# Fitting a nanobody to a helical patch on a DNA methylase

How can a binder cover greasy side chains while also satisfying the charges beside them? Burying hydrocarbon is generally favorable, but taking a charged group out of water is costly unless it gains a polar partner. This largely helical site, on a C-5 cytosine-specific DNA methylase family protein from the Bacillus cereus group, mixes isoleucines and tyrosines with aspartates and a lysine.

Target sequence: MYGINSLSKQQIESLREYMIIFENVEGLKNLKNKESLQEILYRFEKFLYQNEFILNFDYISWGKTEKVDRYIKNENVVKEANLITIKKLLTYHLRMNRFYEGYLCDVIYIGHMSCIIRRLMKIAKDTLNNN

Starting nanobody: QVQLQESGGGLVQAGGSLRLSCAASGRGASHYTFGWFRQAPGKEREFVAAINPSGTSTYDADSVKGRFAISRDNAKNTVYLQMNSLKPEDTAVYYCAAVFSPRILRDPEDYEYWGQGTQVTVSS

Predicted structure:
């Protein structure tokens, strides 16, 4: 992908919509129908793949160096992260959800996913404003 | 900053049950992973059980599996440890601990905040 300026207006709008959904933590917790919650997460995963936000790299090794913990524990580190790091974070969390029941929901619940999406949107907006 | 206070310890007969509580206060306590640890005299602090922030996932140490159950009530910011079929070797000071992470962590060094502990004594 050529820089962040390759994101379409529709991609940015989709990111905003997911951010709104994920910031409604009470709504996500109150979804009693697992299929409804799984449908939201399935669409989000599909969106991430379709827009090349998911990388092919050794995410297990990367996570073992505690780089994920740095970002989870400190939103300011996320606010400064570059595009490739944001893609690595998205990839790591998506893959870890396959091993730990409820993992991705907790990433959303604690506010970390929203922080990632907000940073991605700021990168996109800064690129557009500088052009 | 999270502050933790355990309660519910005491003296109990072998085979009995006890429920420990950990009252958490501070901003965002519901977003923390909580763990229970215990320390018997002359021994190192050992992992007992942990629960993720949403309460949907738990992990128990082999020594207590099937006998102890961790749970939480995020509306009350309280974490519980139900202890059943207690044995004299369960005698220890039990500590509640918290870390800001979606991961269940078993190493005491990964935990950021600790309670003062509550004594559990199991007599034969």
């Amino acid at each position: 992908m050529y820089g962040i300026n390759s994101l379409s207006k529709q991609q940015i709008e989709s990111l905003r919509e997911y951010m709104i959904i994920f910031e409604n933590v009470e709504g996500l917790k109150n979804l009693k129908n697992k299929e409804s919650l799984q449908e939201i997460l399935y669409r989000f995963e599909k969106f991430l793949y379709q827009n090349e936000f998911i990388l092919n790299f050794d995410y297990i090794s990367w996570g073992k160096t505690e780089k994920v913990d740095r970002y989870i524990k400190n939103e300011n580190v996320v606010k400064e992260a570059n595009l490739i790091t944001i893609k690595k974070l998205l990839t790591y969390h998506l893959r870890m959800n396959r091993f730990y029941e409820g993992y991705l929901c907790d990433v959303i619940y604690i506010g970390h996913m929203s922080c990632i999406i907000r940073r991605l949107m700021k990168i996109a907006k800064d690129t557009l404003n500088n052009n | 900053q999270v502050q933790l206070q355990e309660s519910g310890g005491g003296l109990v007969q072998a085979g009995g049950s006890l429920r420990l509580s950990c009252a958490a206060s501070g901003r965002g306590a519901s977003h923390y992973t909580f763990g229970w640890f215990r320390q018997a005299p002359g021994k190192e602090r050992e992992f007992v059980a942990a629960i993720n922030p949403s309460g949907t996932s738990t992990y128990d140490a082999d020594s207590v599996k099937g006998r102890f159950a961790i749970s939480r009530d995020n509306a009350k910011n309280t974490v519980y440890l139900q202890m059943n079929s207690l044995k004299p070797e369960d005698t220890a000071v039990y500590y509640c601990a918290a870390v800001f992470s979606p991961r269940i962590l078993r190493d005491p060094e990964d935990y950021e905040y600790w309670g003062q502990g509550t004594q559990v004594t199991v007599s034969s």

All structures and outcomes here are computed rather than measured, with each effect judged by comparing predicted interfaces. Residues are numbered sequentially along each chain, without an antibody numbering scheme.

The nanobody starts with all three binding loops engaged. CDR1 lies against target Tyr109 and Ile110, CDR2 meets target Asp106, and CDR3 stretches across target Ile72, Lys73, Tyr103 and their neighbors. Each round modifies the working design, the best so far, and is compared with it.

## The charged edge beside CDR3

Round 1 changes glycine 28 to asparagine in CDR1 and glutamate 112 to aspartate in CDR3, and the design ranks higher. Binder position 28 has no lasting contact with the target in either form. Asp112 keeps the salt bridge that glutamate made with target Lys73, using a side chain one carbon shorter. That may hold the charge in place with less flexibility, although the substitutions cannot be credited separately. Both enter the working design.

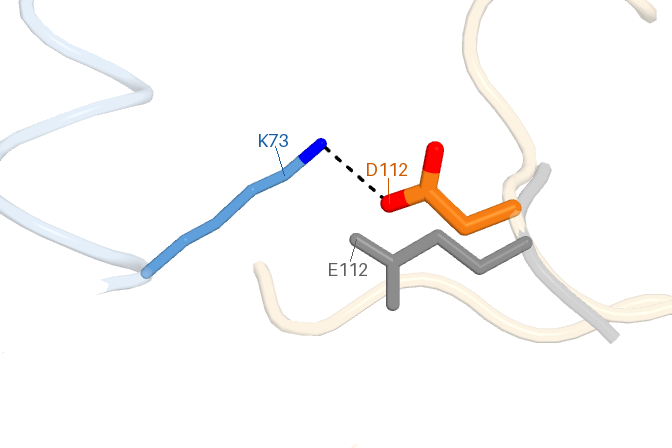
Glutamate 112 to aspartate beside target Lys73, with the old side chain in gray, the new one in orange and the target in blue. Each close-up shows one of several predicted models, with close polar atoms joined by dashes; the description keeps to bonds found in a majority of the models.

In round 2, changing CDR3 leucine 105 to lysine yields a design that ranks higher. The leucine had no steady partner on the target, whereas the lysine forms a salt bridge with target Asp69. Its long, positively charged side chain plausibly helps by reaching an acid that leucine cannot pair with. Lys105 is carried forward.

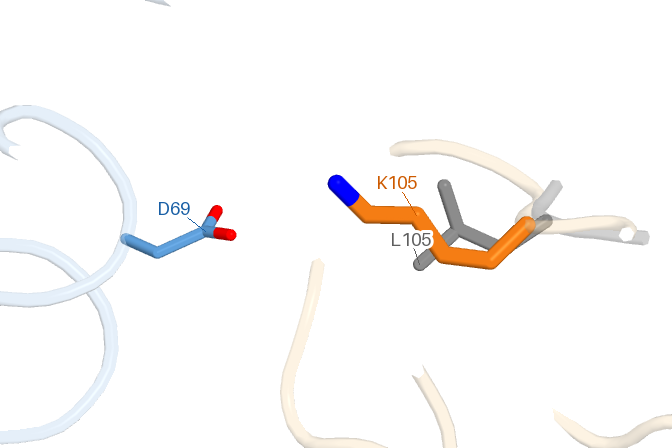
Leucine 105 to lysine, shown with target Asp69.

## CDR2 and the length of CDR3

Round 3 makes two CDR2 substitutions, asparagine 52 to aspartate and serine 57 to asparagine. The result ranks far lower. Binder Asn52 had packed against target Asp106 and hydrogen-bonded to it, while Ser57 had no regular contact. The variant cannot be placed on the target with confidence, so its contacts are unknown. Replacing a hydrogen-bond donor with a negative charge next to Asp106 is a likely cause, though position 57 may contribute.

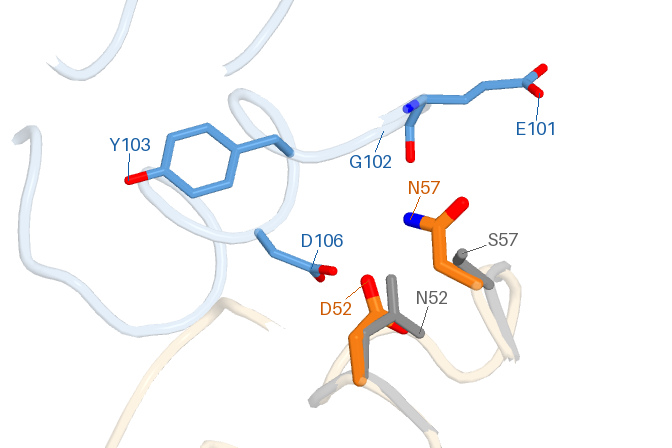
Asparagine 52 to aspartate and serine 57 to asparagine, laid onto the earlier pose near target Glu101, Tyr103 and Asp106.

Changing CDR3 glutamate 109 to serine in round 4 leaves the ranking about level. Neither side chain engages the target consistently, so this charge appears to matter little to the interface. The working design keeps its glutamate.

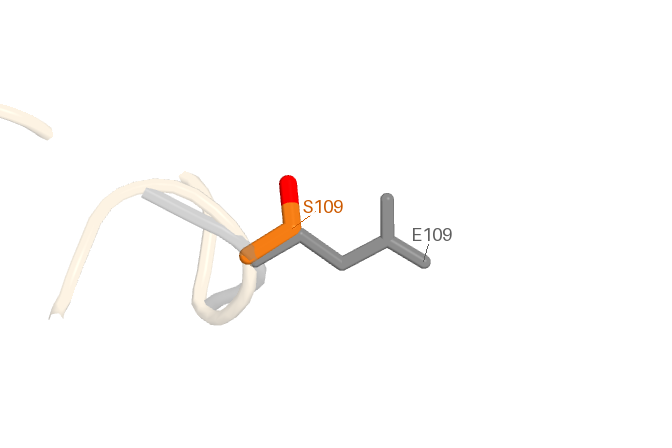
Glutamate 109 to serine, with no target residue close enough to draw.

Round 5 pairs serine 57 to tyrosine in CDR2 with proline 102 to glycine in CDR3, and ranks far lower. Binder Ser57 had no steady contact, but Pro102 had nestled among target Ile72, Tyr103, Asp106, Val107 and Ile110. No reliable pose emerges for the variant. Glycine removes both the ring's packing surface and its restraint on the backbone, which could explain the fall, but the bulky new tyrosine may share responsibility.

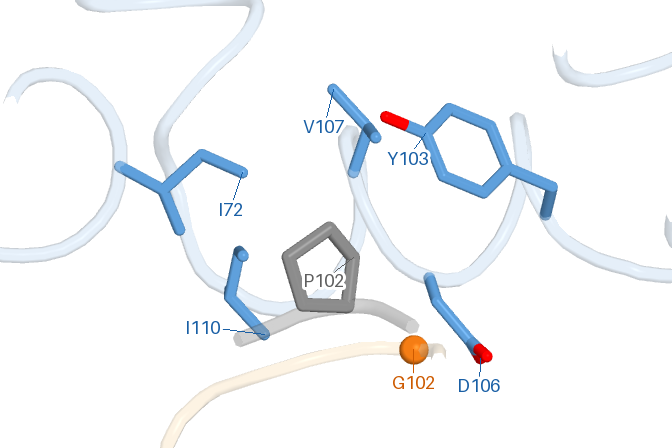
Proline 102 to glycine among target Ile72, Tyr103, Asp106, Val107 and Ile110.

Round 6 returns lysine 105 to leucine and aspartate 112 to glutamate, both in CDR3. This combination ranks far lower. The salt bridge to target Asp69 disappears, while binder Glu112 still pairs with target Lys73 and also packs against it. The lost bridge probably contributes, in keeping with round 2, but the share due to each reversal is unknown. Lys105 and Asp112 stay.

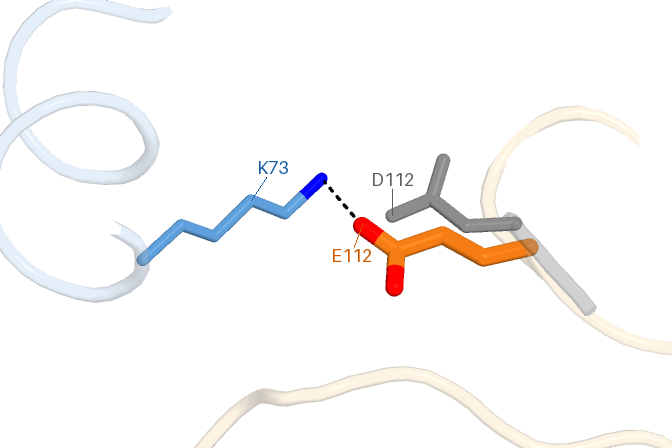
Aspartate 112 to glutamate next to target Lys73.

With proline 102 to asparagine as its only substitution, round 7 ranks far lower. The CDR3 proline had filled the space bordered by target Ile72, Tyr103, Val107 and Ile110, and without it the model finds no convincing placement. This time the effect belongs to position 102 alone. A polar amide probably suits those largely nonpolar surroundings poorly, and it cannot stiffen the loop as proline does.

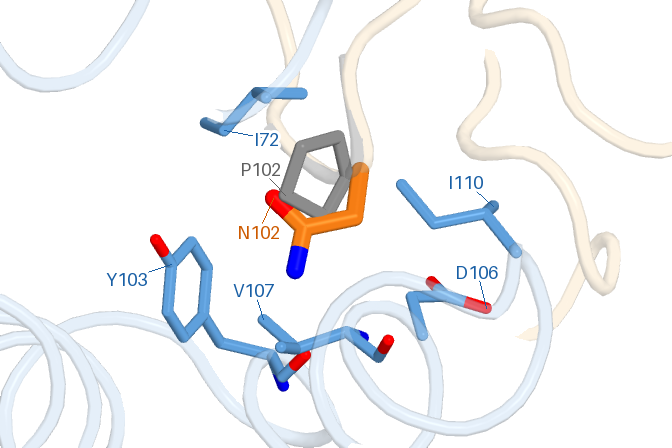
Proline 102 to asparagine, laid onto the earlier pose with target Ile72, Tyr103, Asp106, Val107 and Ile110.

## The helical face around target Asp106 and Ile110

Round 8 changes CDR2 asparagine 52 to tyrosine, and the design ranks far lower. Where asparagine packed against target Asp106 and hydrogen-bonded to it, tyrosine only grazes it. Binder Arg103, which in the working design rests against target Tyr100 and Tyr103, also loses touch with Tyr100. Tyrosine can donate a hydrogen bond, but its hydroxyl sits at the end of a large ring, so the position seems to need a donor with shorter reach.

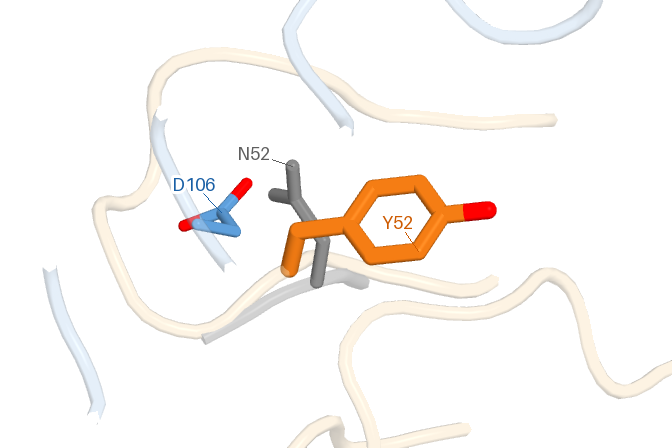
Asparagine 52 to tyrosine beside target Asp106.

The round 9 variant, histidine 31 to isoleucine in CDR1, ranks far lower. Both side chains pack against target Tyr109 and Ile110, so the contacts do not explain the drop. Histidine's flat, partly polar ring may fit in a way that a branched hydrocarbon cannot. Having the same neighbors does not guarantee an equally good interface.

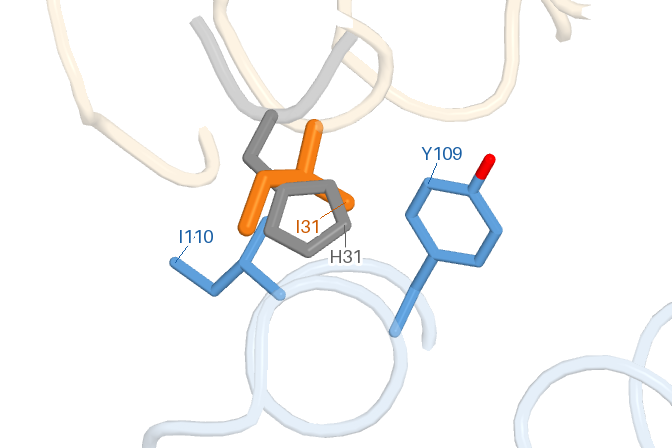
Histidine 31 to isoleucine against target Tyr109 and Ile110.

Round 10 combines asparagine 52 to valine in CDR2 with arginine 103 to tyrosine in CDR3, and it ranks lower. Valine still packs against target Asp106 but has no polar group to preserve the hydrogen bond. The binder's new tyrosine keeps arginine's contact with target Tyr103 and loses the one with target Tyr100. Either loss could matter, though the first echoes round 8.

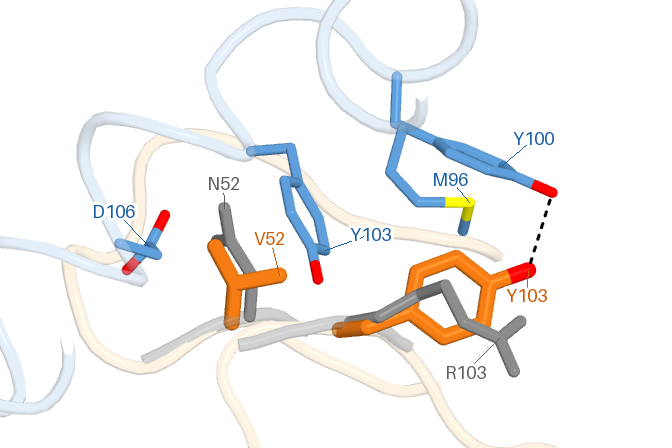
Arginine 103 to tyrosine and asparagine 52 to valine, with target Met96, Tyr100, Tyr103 and Asp106.

In round 11, proline 102 to leucine in CDR3 ranks far lower. Leucine touches the same target residues as proline, but the surrounding interface shifts. Binder Pro53 and Phe100 both lose target Ile110, and binder Lys105 loses its bridge to target Asp69. Binder Ser57 gains packing and a hydrogen bond to the backbone of target Glu101, without making up the difference. Nonpolar character alone therefore seems insufficient here, and proline's compact, rigid shape may let its neighbors settle against the target.

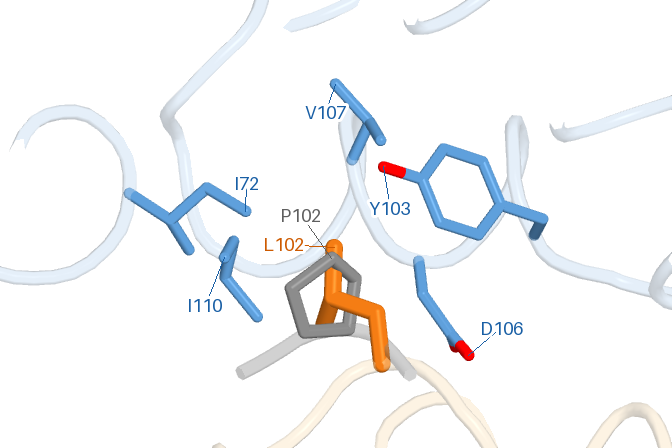
Proline 102 to leucine, surrounded by target Ile72, Tyr103, Asp106, Val107 and Ile110.

## CDR3 and its neighboring loops

Round 12 changes threonine 33 to valine in CDR1 and serine 101 to leucine in CDR3. The pair ranks higher. Binder position 33 has no steady target contact before or after. Ser101 only brushed target Ile72 and Ile110, whereas Leu101 packs against target Asp69, Ile72 and Lys73. Binder Arg103 also gains contact with target Met96, although the bridge from binder Lys105 to target Asp69 is lost.

Leucine can cover both an isoleucine and the hydrocarbon stems of charged residues, making it a plausible source of the gain. Still, Val33 could help from within the nanobody, and neither is tested alone. Both join the working design.

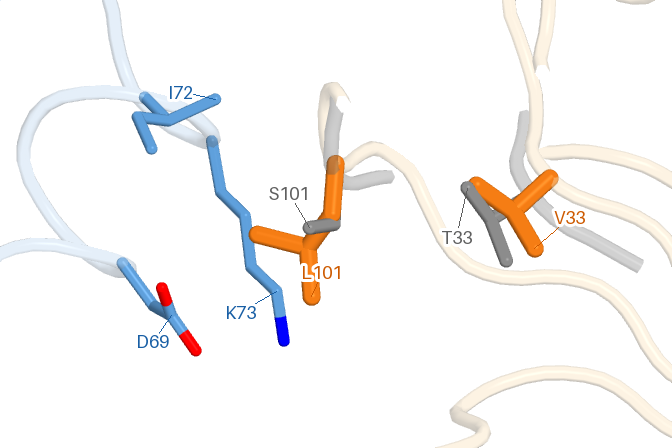
Serine 101 to leucine and threonine 33 to valine, with target Asp69, Ile72 and Lys73.

Round 13 tries CDR3 glutamate 109 to serine on this updated background, and the ranking is essentially unchanged. The position again has no stable target partner. Binder Arg103 slips away from target Met96 at no evident cost, suggesting that this contact is minor. The serine is not adopted.

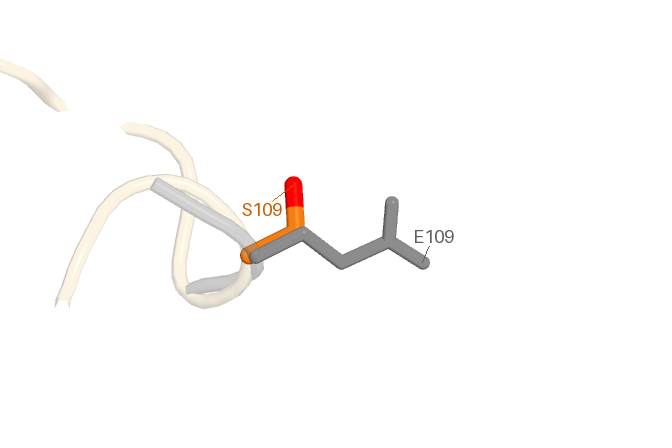
Glutamate 109 to serine, with no target residue near enough to appear.

Asparagine 52 to tyrosine in CDR2 and proline 102 to leucine in CDR3 come together in round 14, which ranks far lower. The original residues supplied a hydrogen bond to target Asp106 and packing along the same helix, and the variant has no dependable pose. Each substitution was damaging alone, and there is no sign that one compensates for the other.

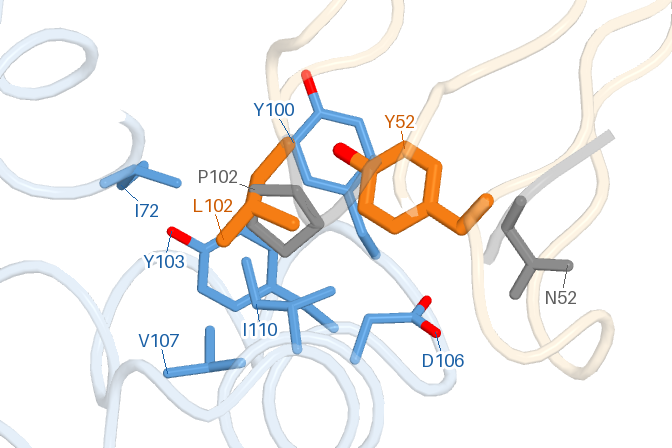
Proline 102 to leucine and asparagine 52 to tyrosine, near target Ile72, Tyr103, Asp106, Val107 and Ile110.

Round 15 changes CDR1 histidine 31 to asparagine, giving a design that ranks lower. Asparagine retains contact with target Ile110 but loses target Tyr109. Elsewhere, binder Asn52 stops packing against target Asp106, while binder Lys105 regains its bridge to target Asp69. Since neither a polar amide nor the isoleucine of round 9 matches histidine, the ring itself probably matters.

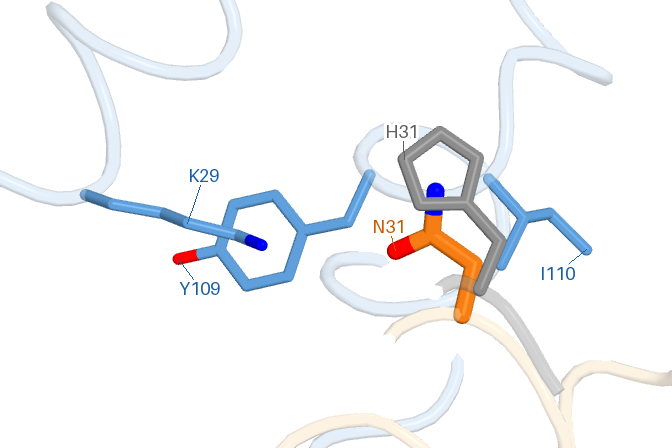
Histidine 31 to asparagine, shown with target Lys29, Tyr109 and Ile110.

When round 16 changes CDR3 arginine 103 to isoleucine, the design ranks about the same. Isoleucine preserves the packing against target Tyr100 and Tyr103, giving up only Met96. Arginine thus appears to serve mainly as a packing surface, with little need for its charge. With no gain from the swap, Arg103 remains.

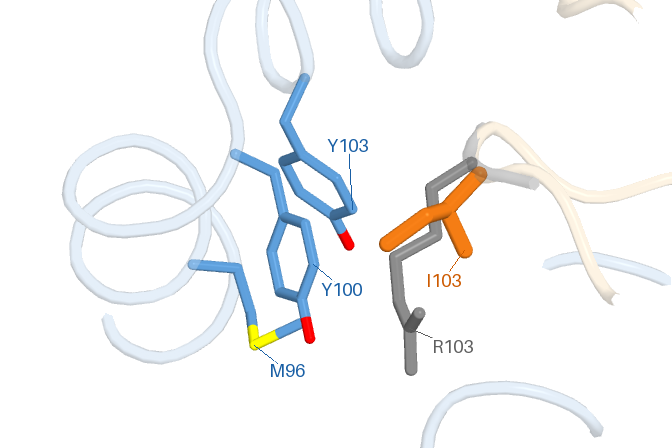
Arginine 103 to isoleucine beside target Met96, Tyr100 and Tyr103.

Round 17 changes proline 53 to valine in CDR2 and proline 102 to arginine in CDR3. It ranks far lower. Binder Pro53 had lain against target Asp106, Tyr109 and Ile110, with Pro102 packed nearby, and the variant's placement is too uncertain to assign contacts. A long, charged arginine probably fits poorly where the compact proline sat, consistent with the other replacements at 102. The effect of Val53 cannot be separated out.

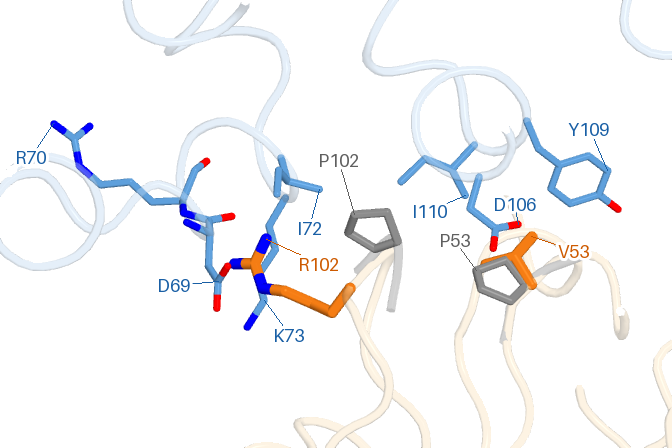
Proline 102 to arginine and proline 53 to valine, laid onto the earlier pose near target Ile72, Asp106, Tyr109 and Ile110.

## The whole interface

The best design overall comes from round 12 and carries Asn28, Val33, Leu101, Lys105 and Asp112. It ranks far higher than the starting nanobody, and its interface is predicted with confidence.

Final nanobody: QVQLQESGGGLVQAGGSLRLSCAASGRNASHYVFGWFRQAPGKEREFVAAINPSGTSTYDADSVKGRFAISRDNAKNTVYLQMNSLKPEDTAVYYCAAVFLPRIKRDPEDYDYWGQGTQVTVSS

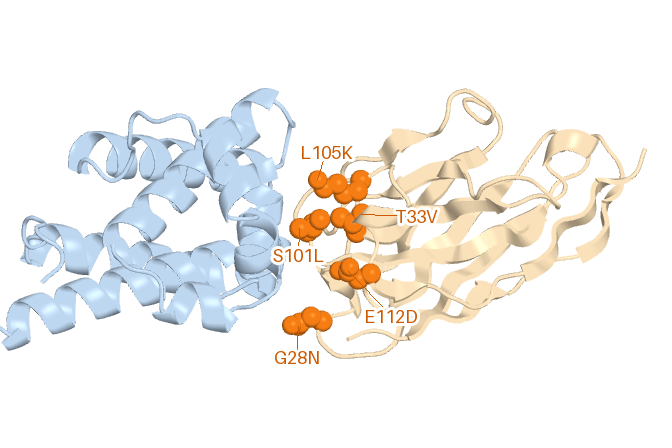
The final complex, with the target in pale blue, the binder in pale orange and the side chains that differ from the start as orange spheres.

At the center, the predictions favor a compact, rigid proline at binder position 102, seated among target Ile72, Tyr103, Val107 and Ile110. They favor a short, neutral hydrogen-bond donor, Asn52, facing target Asp106, and the His31 ring against target Tyr109 and Ile110. Binder Pro53 and Phe100 add packing, while Ser54 and framework Asn74 hydrogen-bond to target Asp106 and Tyr109 respectively, though none of these four is tested alone.

Around that center, the favored design places nonpolar Leu101 over target Ile72 and acidic Asp112 opposite target Lys73, each introduced alongside another substitution. Lys105 helps when added, but its bridge to target Asp69 is absent from the final model. Binder position 103 accepts arginine or isoleucine against the target's tyrosines, and binder position 109 tolerates glutamate or serine.

The predictions argue against replacing Pro102 or His31, even with side chains that touch the same neighbors. At position 52 they disfavor bulk, and probably also negative charge or the loss of the donor that meets target Asp106.